# Designing a nanobody against a TonB family protein, one variant at a time

The most distinctive residue at this site is an arginine in the middle of an exposed strand of the target, a TonB family protein from Cellulophaga. Proteins of this family are best known for passing energy from the inner membrane to transporters in the outer membrane. The binder is a nanobody of 125 residues. The structures below are models, and every binding effect is a computer's estimate from the modelled interface, not a laboratory measurement.

Target sequence: MLYNHTMKKIYVLALLFLAFQNVATAQQETIIEEIEIREVEDVEEMTEIPFSVLDIAPLFPGCENDSSEDKKDCFQQKIFDHISANFIYPEEAKKNNIQGRVFSRFIIDGTGKITNITVRGPHELLENEAKRITALIPNMLEPGQHGGEIVRTLYSIPLTFKL

Starting nanobody: EVQLVESGGGLVQPGGSLRLSCAASGVTLDDGTMGWFRQAPGKGREFVATHSSIGGRGRTNYADSVKGRFTISRDNAGNSVYLQMNSLRAEDTAVYYCLFVPFEDGDFFSLVPYWGQGTQVTVSS

Predicted structure:
């Protein structure tokens, strides 16, 4: 009689332990699936149009008096002037003969703000400089437009580091 | 010379599927923006989808009217981009154009867009 009561308690504890293990496993799988779904949904929920195919370019400060087509040219000239004025070859990169091309991609949002600066190059020292130069670009006076609607504008700046 | 050639258009019933292909020649598809625009009669070219790649990392963007129904993809080995179109509707009827905007084409600010000739998609009962 005492043996049977003790074995019953052991079975109950073992069943509770097994149920706990299964609950923990199921909860972990649910968390993983929810995270994956959220990461996918967070990617590219906003309409983004490449600058070169926009109907109306974002208005760069100083381009206020240009026509729609001239505003694209004015924007690109302002970007060139900005890079020229701010470019610094990193001294450590110079010392180590680190060269190459860096792409800096950014978004001009629906308010004209510069966002989502992403850089890709052969070395962090060059990438950091490209990011610095890009972060100094002033906000646009007006956003880009396409199909009569305000849109986010995708733009890329290639920077070549050559000694 | 860069050329983009679309294929895979045709006539399909509402709810059907089509897969558009865009083969590039004269350029290696690499870092840049690939995409699809469409033009219905009497309208301008409407944004459909883009995939913008830098260093093998991409951003995908869809028009609200096609989200959940259309999927853009790239095949770098085949130098091609695709648009899988599911659950097609009459309002998807248009000429579909492939776009490529390289991040570089030999010039610092030469972000010239390349367009294909277009492929007709007709969704009709």
């Amino acid at each position: 009689m005492l043996y049977n009561h003790t074995m019953k308690k052991i079975y109950v504890l073992a069943l509770l332990f097994l149920a706990f293990q299964n609950v923990a496993t199921a909860q972990q799988e649910t968390i993983i699936e929810e995270i994956e779904i959220r990461e996918v949904e967070d990617v590219e929920e906003m309409t983004e149009i490449p600058f070169s195919v926009l109907d109306i370019a974002p208005l760069f400060p100083g381009c206020e008096n240009d026509s729609s087509e001239d505003k694209k040219d004015c924007f690109q000239q302002k970007i060139f002037d900005h890079i020229s004025a701010n470019f610094i070859y990193p001294e450590e990169a110079k010392k180590n003969n680190i060269q190459g091309r860096v792409f800096s991609r950014f978004i001009i949002d629906g308010t004209g703000k510069i966002t989502n600066i992403t850089v890709r190059g052969p070395h962090e020292l060059l990438e950091n400089e490209a990011k610095r130069i890009t972060a100094l670009i002033p906000n646009m006076l007006e956003p880009g437009q396409h199909g009569g609607e305000i849109v986010r504008t995708l733009y890329s700046i290639p920077l070549t580091f050559k000694l | 010379e860069v050329q983009l050639v679309e294929s895979g258009g045709g006539l399909v019933q509402p709810g059907g599927s089509l897969r558009l292909s865009c083969a590039a020649s004269g350029v290696t598809l690499d870092d840049g923006t690939m995409g699809w625009f469409r033009q219905a009669p009497g309208k301008g070219r409407e944004f459909v989808a883009t995939h913008s790649s830098i260093g093998g990392r991409g951003r995908t963007n869809y028009a609200d009217s096609v989200k959940g129904r259309f999927t853009i993809s790239r095949d770098n080995a085949g130098n091609s981009v695709y648009l899988q179109m599911n659950s097609l509707r009459a309002e998807d009827t248009a000429v579909y154009y492939c776009l490529f905007v390289p991040f570089e084409d030999g010039d610092f600010f030469s972000l010239v867009p390349y367009w294909g000739q277009g492929t007709q998609v007709t969704v009709s009962s």

Both chains are numbered sequentially, so the nanobody numbers follow no antibody scheme. The arginine is the target's Arg105. Three more target arginines, Arg101, Arg120 and Arg152, lie in strands of the same site, which makes this surface rich in positive charge. Around them are greasy or flat patches: Ile49, Pro50 and Val53 on one side, Phe80 and Pro158 on another. In the starting model, the nanobody's Ser52 hydrogen-bonds to Arg105 through both its backbone and its side chain, and Ile54 packs against Arg105 and Arg120. Binder Arg59 forms a salt bridge with the target's Glu48, while the long CDR3 loop supplies most of the hydrophobic contacts.

Variant 1. The mutation is Asp105 to Ser, in CDR3, and it is predicted to be neutral. Asp105 has no steady contact with the target in the starting model, and neither does the serine that replaces it. With nothing gained or lost at the interface, the flat result is unsurprising. The starting design remains the current lead.

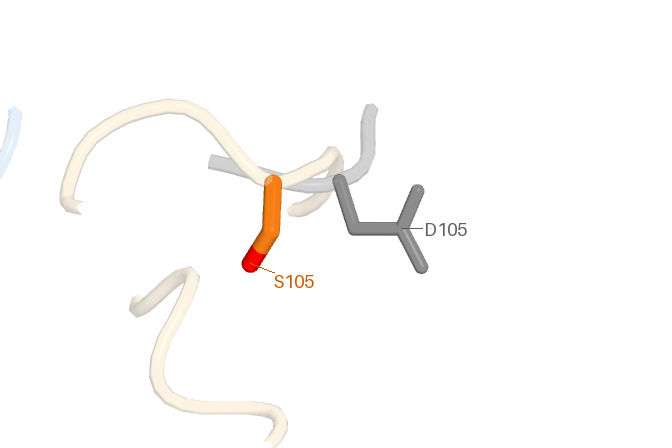
Close-up of Asp105 to Ser, with the old side chain in gray and the new one in orange; target residues would be blue, but none is close enough to be drawn. Here and below, any dashes link polar atoms that lie close in one sampled model; the description keeps to bonds found in a majority of the models.

Variant 2. Here Ser53 in CDR2 changes to Arg, a mutation predicted to be strongly damaging. The serine makes only slight contact with the target's Arg105, and with arginine in its place the model no longer settles on a trustworthy binding pose. A likely reason is charge: a second long, positive side chain is brought towards a surface already crowded with arginines. The current lead is unchanged.

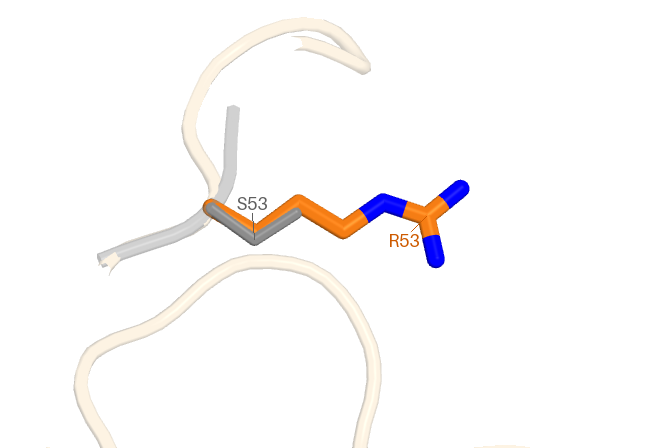
Close-up of Ser53 to Arg, with the variant laid onto the earlier design's pose; no target residue is close enough to be drawn.

Variant 3. Gly106 to Asp, in CDR3, is predicted to strengthen binding. Glycine has no side chain to offer and no steady contact here, whereas the aspartate forms a salt bridge with the target's Arg101. The neighbouring Asp105 also gains a backbone hydrogen bond to Arg101, and Phe108 now packs on the target's Ile79. Opposite charges meeting probably account for much of the gain. This variant becomes the current lead, and Asp106 is carried forward.

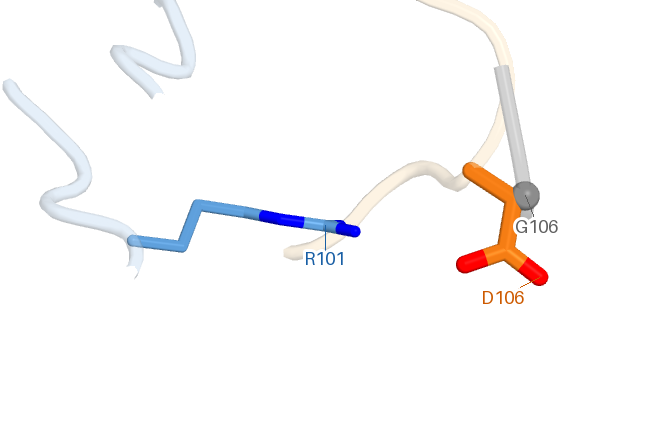
Close-up of Gly106 to Asp, with the target's Arg101 drawn.

Variant 4. With Phe108 to Val, also in CDR3, the design is less likely to bind, by the model. In the current lead, Phe108 packs against five target residues: Ile79, Phe80, Ile83, Ile157 and Pro158. Valine keeps only Pro158. The pose shifts, Phe109 picks up a backbone hydrogen bond to the target's Gln76, and Ile54 loses its packing on Val119. Valine is probably too small to fill the space the aromatic ring occupied. Phe108 stays.

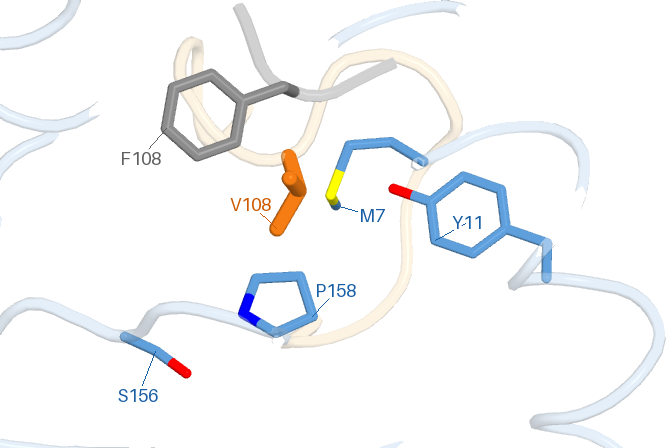
Close-up of Phe108 to Val, with the old binder laid onto the new pose and the target's Met7, Tyr11, Ser156 and Pro158 drawn.

Variant 5. Two CDR3 mutations arrive together, Val101 to Ile and Pro113 to Ser, and the pair is predicted to weaken binding severely. Val101 packs on the target's Pro50, and Pro113 on its Ser52 and Val53. In the variant, neither position has a pose that can be trusted. One change adds a little bulk and the other removes a rigid, nonpolar ring, but this test cannot say which does the harm. The current lead keeps both original residues.

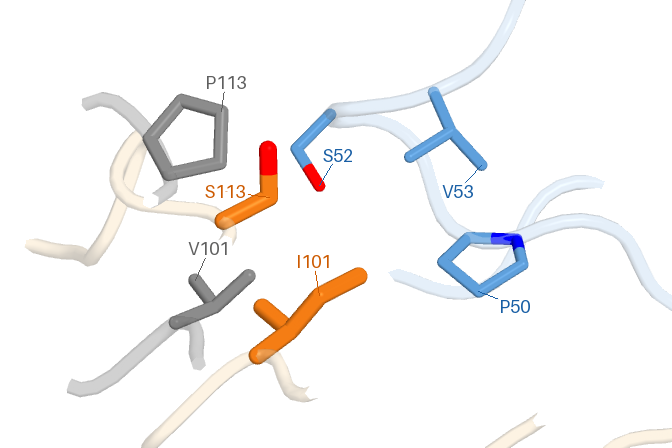
Close-up of Val101 to Ile and Pro113 to Ser, with the target's Pro50, Ser52 and Val53 drawn.

Variant 6. Another pair follows: Thr33 to Glu in CDR1 and Leu99 to Ile in CDR3. Together they are predicted to be highly deleterious. Thr33 packs on the target's Pro50 and Leu99 on its Val53, and the model finds no reliable placement for either replacement. Glutamate puts a charge where the contact was with a nonpolar proline, which may matter, though the two effects remain tangled. Neither mutation is kept.

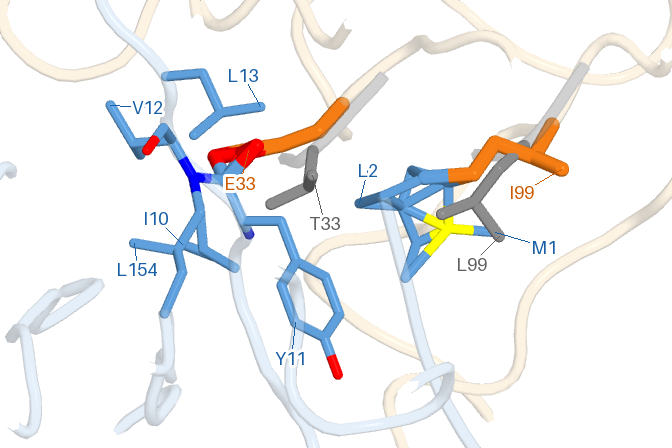
Close-up of Thr33 to Glu and Leu99 to Ile, with the target's Met1, Leu2, Ile10, Tyr11, Val12, Leu13 and Leu154 drawn.

Variant 7. Leu111 to Gln, in CDR3, is predicted to be advantageous, and by a wide margin. Leucine only packs on the target's Tyr155. Glutamine retains that packing, and its side chain hydrogen-bonds to the backbone of the target's Ser156, while its own backbone hydrogen-bonds to the target's Ser52. A polar side chain apparently suits this spot because it can satisfy exposed strand backbone, which leucine cannot. The variant becomes the current lead, now carrying Asp106 and Gln111.

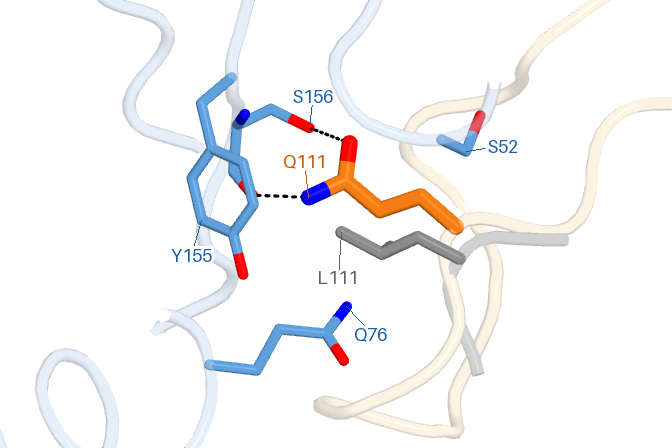
Close-up of Leu111 to Gln, with the target's Ser52, Gln76, Tyr155 and Ser156 drawn.

Variant 8. Asp105 to Ser returns, this time on the improved background, and is now predicted to weaken binding. Asp105 has come to lie near the target's Arg101, if only lightly; the serine instead grazes Phe103 and Pro158. Arg59 gains packing on Glu48 and Phe103 of the binder a backbone hydrogen bond to Ser156, but Ser52 loses both hydrogen bonds to Arg105, and Phe37 its packing on Ile49. Losing a negative charge near Arg101 may contribute. The aspartate stays.

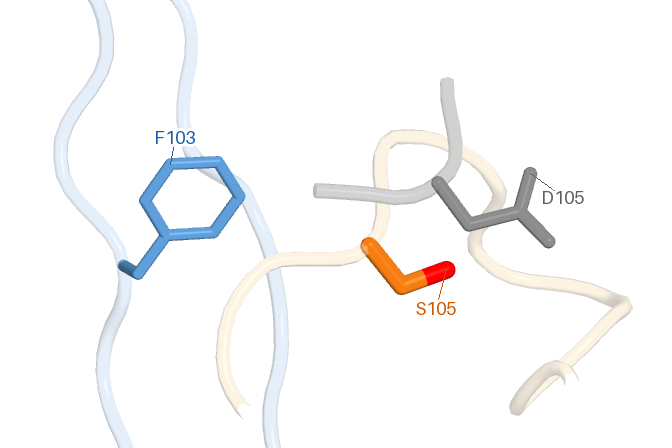
Close-up of Asp105 to Ser on the later background, with the target's Phe103 drawn.

Variant 9. Ile54 to Thr, in CDR2, leaves the design much less likely to bind, by the model. Isoleucine packs across the target's Phe103, Arg105, Thr118, Val119 and Arg120. Threonine makes a hydrogen bond to Arg105 but packs only on Thr118. The pose shifts, and binder Ser52 loses its hydrogen bonds to Arg105. One new polar contact seems a poor exchange for so much lost hydrophobic surface. The current lead stands.

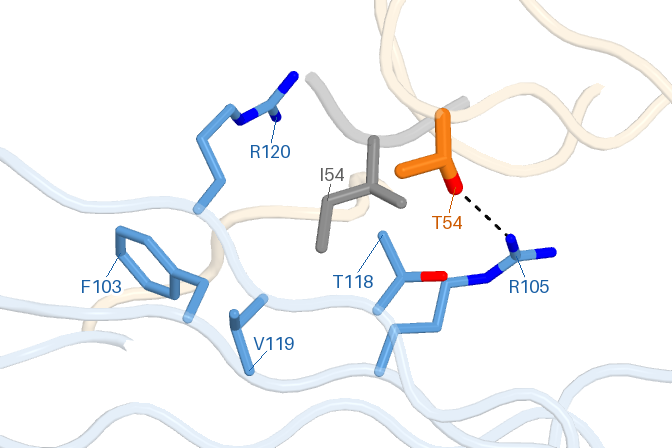
Close-up of Ile54 to Thr, with the target's Phe103, Arg105, Thr118, Val119 and Arg120 drawn.

Variant 10. Next door, Gly55 changes to Phe, and the effect is predicted to be severely damaging. Glycine merely brushes the target's Arg120, whereas phenylalanine packs on Thr118, Val119 and Arg120. Yet the pose shifts, Ser52 loses both hydrogen bonds to Arg105, and Ile54 comes away from the target's Phe103. The likely problem is size: a large ring where there was no side chain disturbs its neighbours. Gly55 is retained.

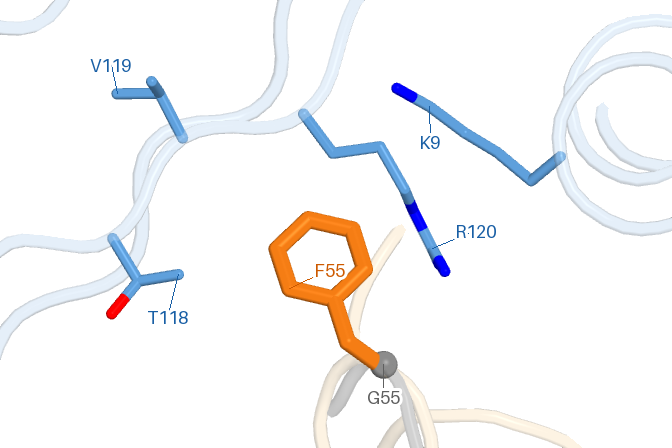
Close-up of Gly55 to Phe, with the old binder laid onto the new pose and the target's Lys9, Thr118, Val119 and Arg120 drawn.

Variant 11. Leu99 to Arg, in CDR3, is predicted to weaken binding greatly. Leucine packs on the target's Val53; with arginine, the model offers no dependable pose. Placing a positive charge against a nonpolar valine, on a surface already rich in arginine, is a plausible cause. The current lead still carries Leu99.

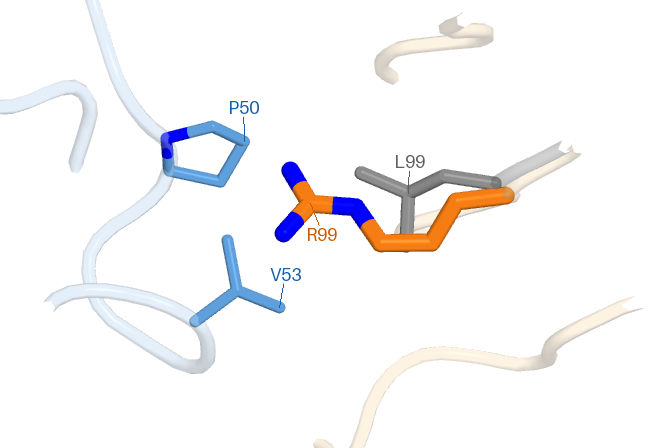
Close-up of Leu99 to Arg, with the variant laid onto the earlier design's pose and the target's Pro50 and Val53 drawn.

Variant 12. Pro113 to Gln, this time a single change, is predicted to be profoundly deleterious. The glutamine side chain hydrogen-bonds to the backbone of the target's Ser52 and still packs on that residue, but the proline's contact with Val53 is gone. The pose shifts, and although Phe103 and Asp106 of the binder gain contacts, Ser52 again loses its hydrogen bonds to Arg105. Proline's compact, nonpolar ring probably suits Val53 better. It remains in place.

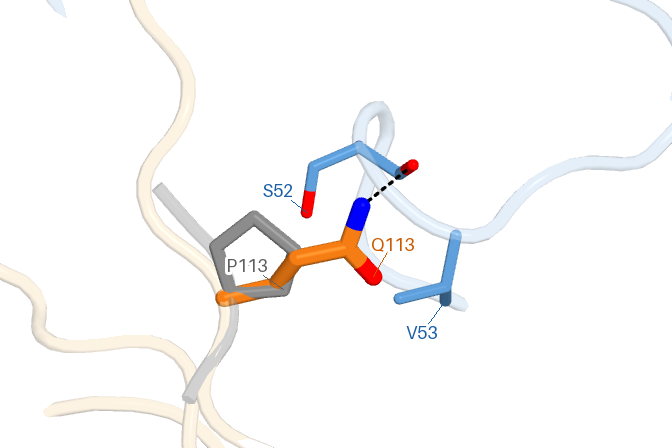
Close-up of Pro113 to Gln, with the target's Ser52 and Val53 drawn.

Variant 13. Arg59 to Ser in CDR2 is combined with Phe108 to Arg in CDR3, and the double variant is far less likely to bind, by the model. Ser59 exchanges a salt bridge with the target's Glu48 for a hydrogen bond, while also removing a positive charge from near Arg105 and Arg152. Arg108 hardly meets Pro158, where phenylalanine had packed on four residues. Lost charge pairing and lost aromatic packing could each contribute, but their shares cannot be separated. Both mutations are dropped.

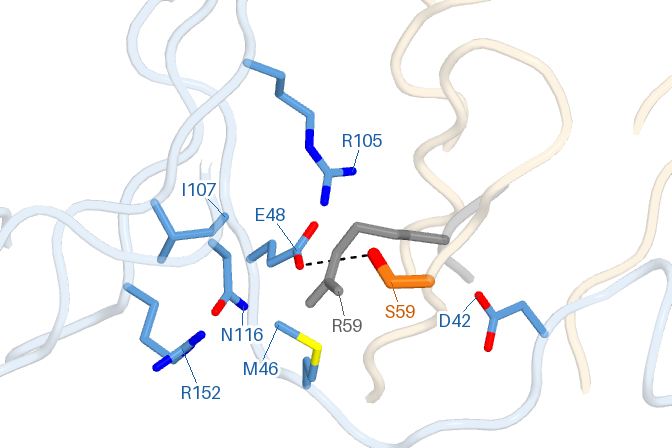
Close-up of Arg59 to Ser, with the target's Asp42, Met46, Glu48, Arg105, Ile107, Asn116 and Arg152 drawn.

Variant 14. Gln111 to Phe tests the position altered in variant 7, and is predicted to be very damaging. The backbone hydrogen bond to the target's Ser52 survives, and the ring packs on Ser156. What disappears is the side-chain hydrogen bond to the backbone of Ser156, along with the packing on Tyr155. Phenylalanine's side chain cannot replace that hydrogen bond, which probably explains part of the loss. Gln111 stays in the current lead.

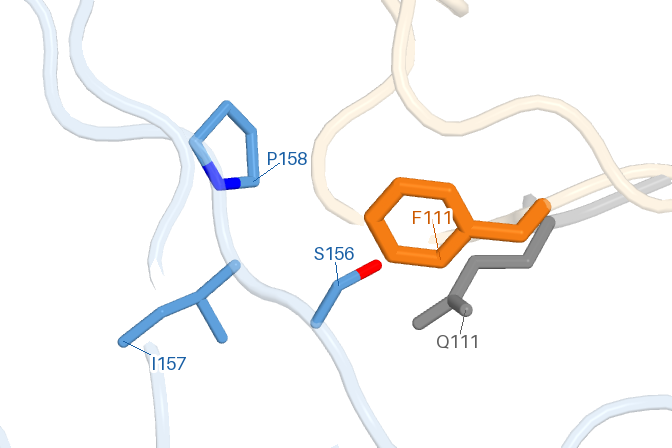
Close-up of Gln111 to Phe, with the old binder laid onto the new pose and the target's Ser156, Ile157 and Pro158 drawn.

Variant 15. Thr33 to Met, in CDR1, is predicted to weaken binding by a large amount. Locally it looks favourable, since methionine packs on both Ile49 and Pro50 of the target, and Ile54 gains contacts with Ile107 and Leu154. Elsewhere, however, Asp31 loses its contact with Arg120 and Ser52 its hydrogen bonds to Arg105. The larger side chain may unsettle these polar contacts, though the changes do not fully explain so large a drop. Threonine is kept.

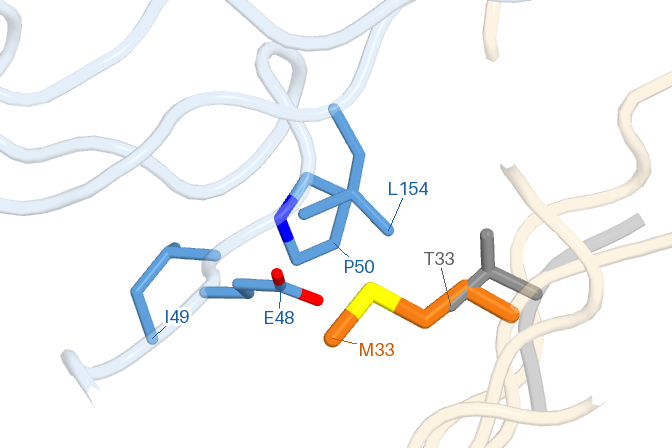
Close-up of Thr33 to Met, with the target's Glu48, Ile49, Pro50 and Leu154 drawn.

Variant 16. Ser52 to Glu in CDR2 comes together with Val112 to Thr in CDR3, and the pair is predicted to be beneficial. Glu52 replaces the serine's hydrogen bonds with a salt bridge to the target's Arg105, while packing on Arg105 and Leu154. Residue 112 has no steady target contact before or after. Asp30 gains a backbone hydrogen bond to Arg120, and Thr33 moves its packing from Pro50 to Leu154. The new charge pair is the likeliest source of the gain, but the mutations were not tested apart. Both are carried forward.

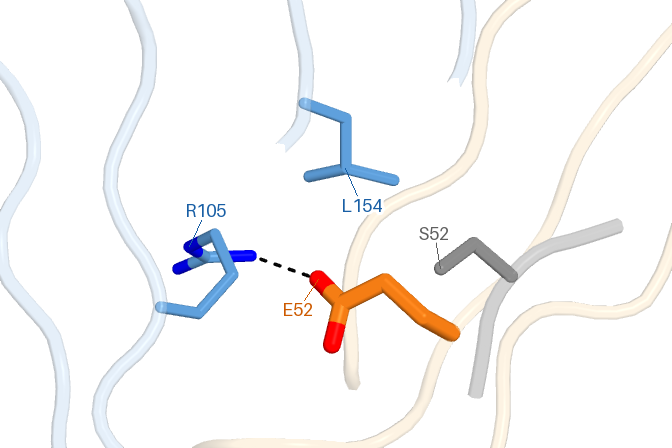
Close-up of Ser52 to Glu, with the target's Arg105 and Leu154 drawn.

This last variant is the overall best. It differs from the starting design by Ser52 to Glu, Gly106 to Asp, Leu111 to Gln and Val112 to Thr, and is predicted to bind far better than the start.

Final nanobody: EVQLVESGGGLVQPGGSLRLSCAASGVTLDDGTMGWFRQAPGKGREFVATHESIGGRGRTNYADSVKGRFTISRDNAGNSVYLQMNSLRAEDTAVYYCLFVPFEDDDFFSQTPYWGQGTQVTVSS

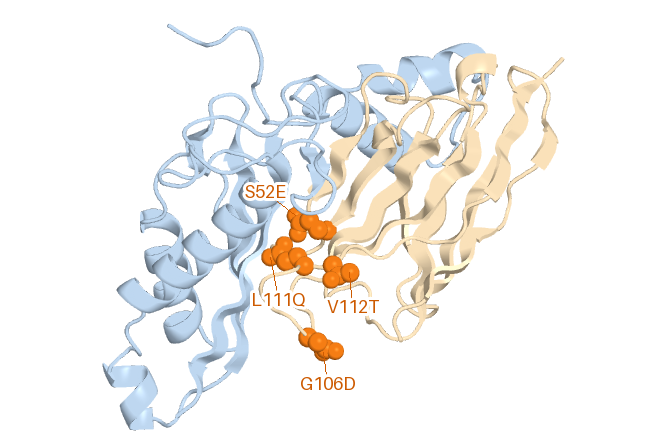
The whole final complex, with the target in pale blue, the binder in pale orange, and the side chains that differ from the start shown as orange spheres.

What this target wants, as far as the predictions go, is negative charge for its arginines, set within a well-fitted nonpolar frame. At position 52, glutamate pairs with Arg105, though its benefit was seen only alongside Thr112. Aspartate at 106 is favored over glycine; it met Arg101 when introduced, although in the final model Glu104 holds that salt bridge. Asp31 likewise pairs with Arg120. Position 111 calls for a side chain that can hydrogen-bond to strand backbone: glutamine is favored over both leucine and phenylalanine.

The nonpolar frame tolerates little change. Isoleucine is favored at 54, leucine over arginine at 99, and proline over glutamine at 113. Phenylalanine at 108 is favored over valine, even though its final contact is only with Pro158. Threonine at 33 is favored over the larger methionine. Arg59, paired with Glu48, looks worth keeping, but was changed only in combination.

The predictions advise against adding positive charge at 53 or 99, or bulk at 55. They also caution against judging a mutation by its own new contacts: Phe55 and Met33 both gained packing while Ser52 lost its hold on Arg105. Finally, context matters, since replacing Asp105 with serine was neutral at first and harmful once the surrounding loop had changed.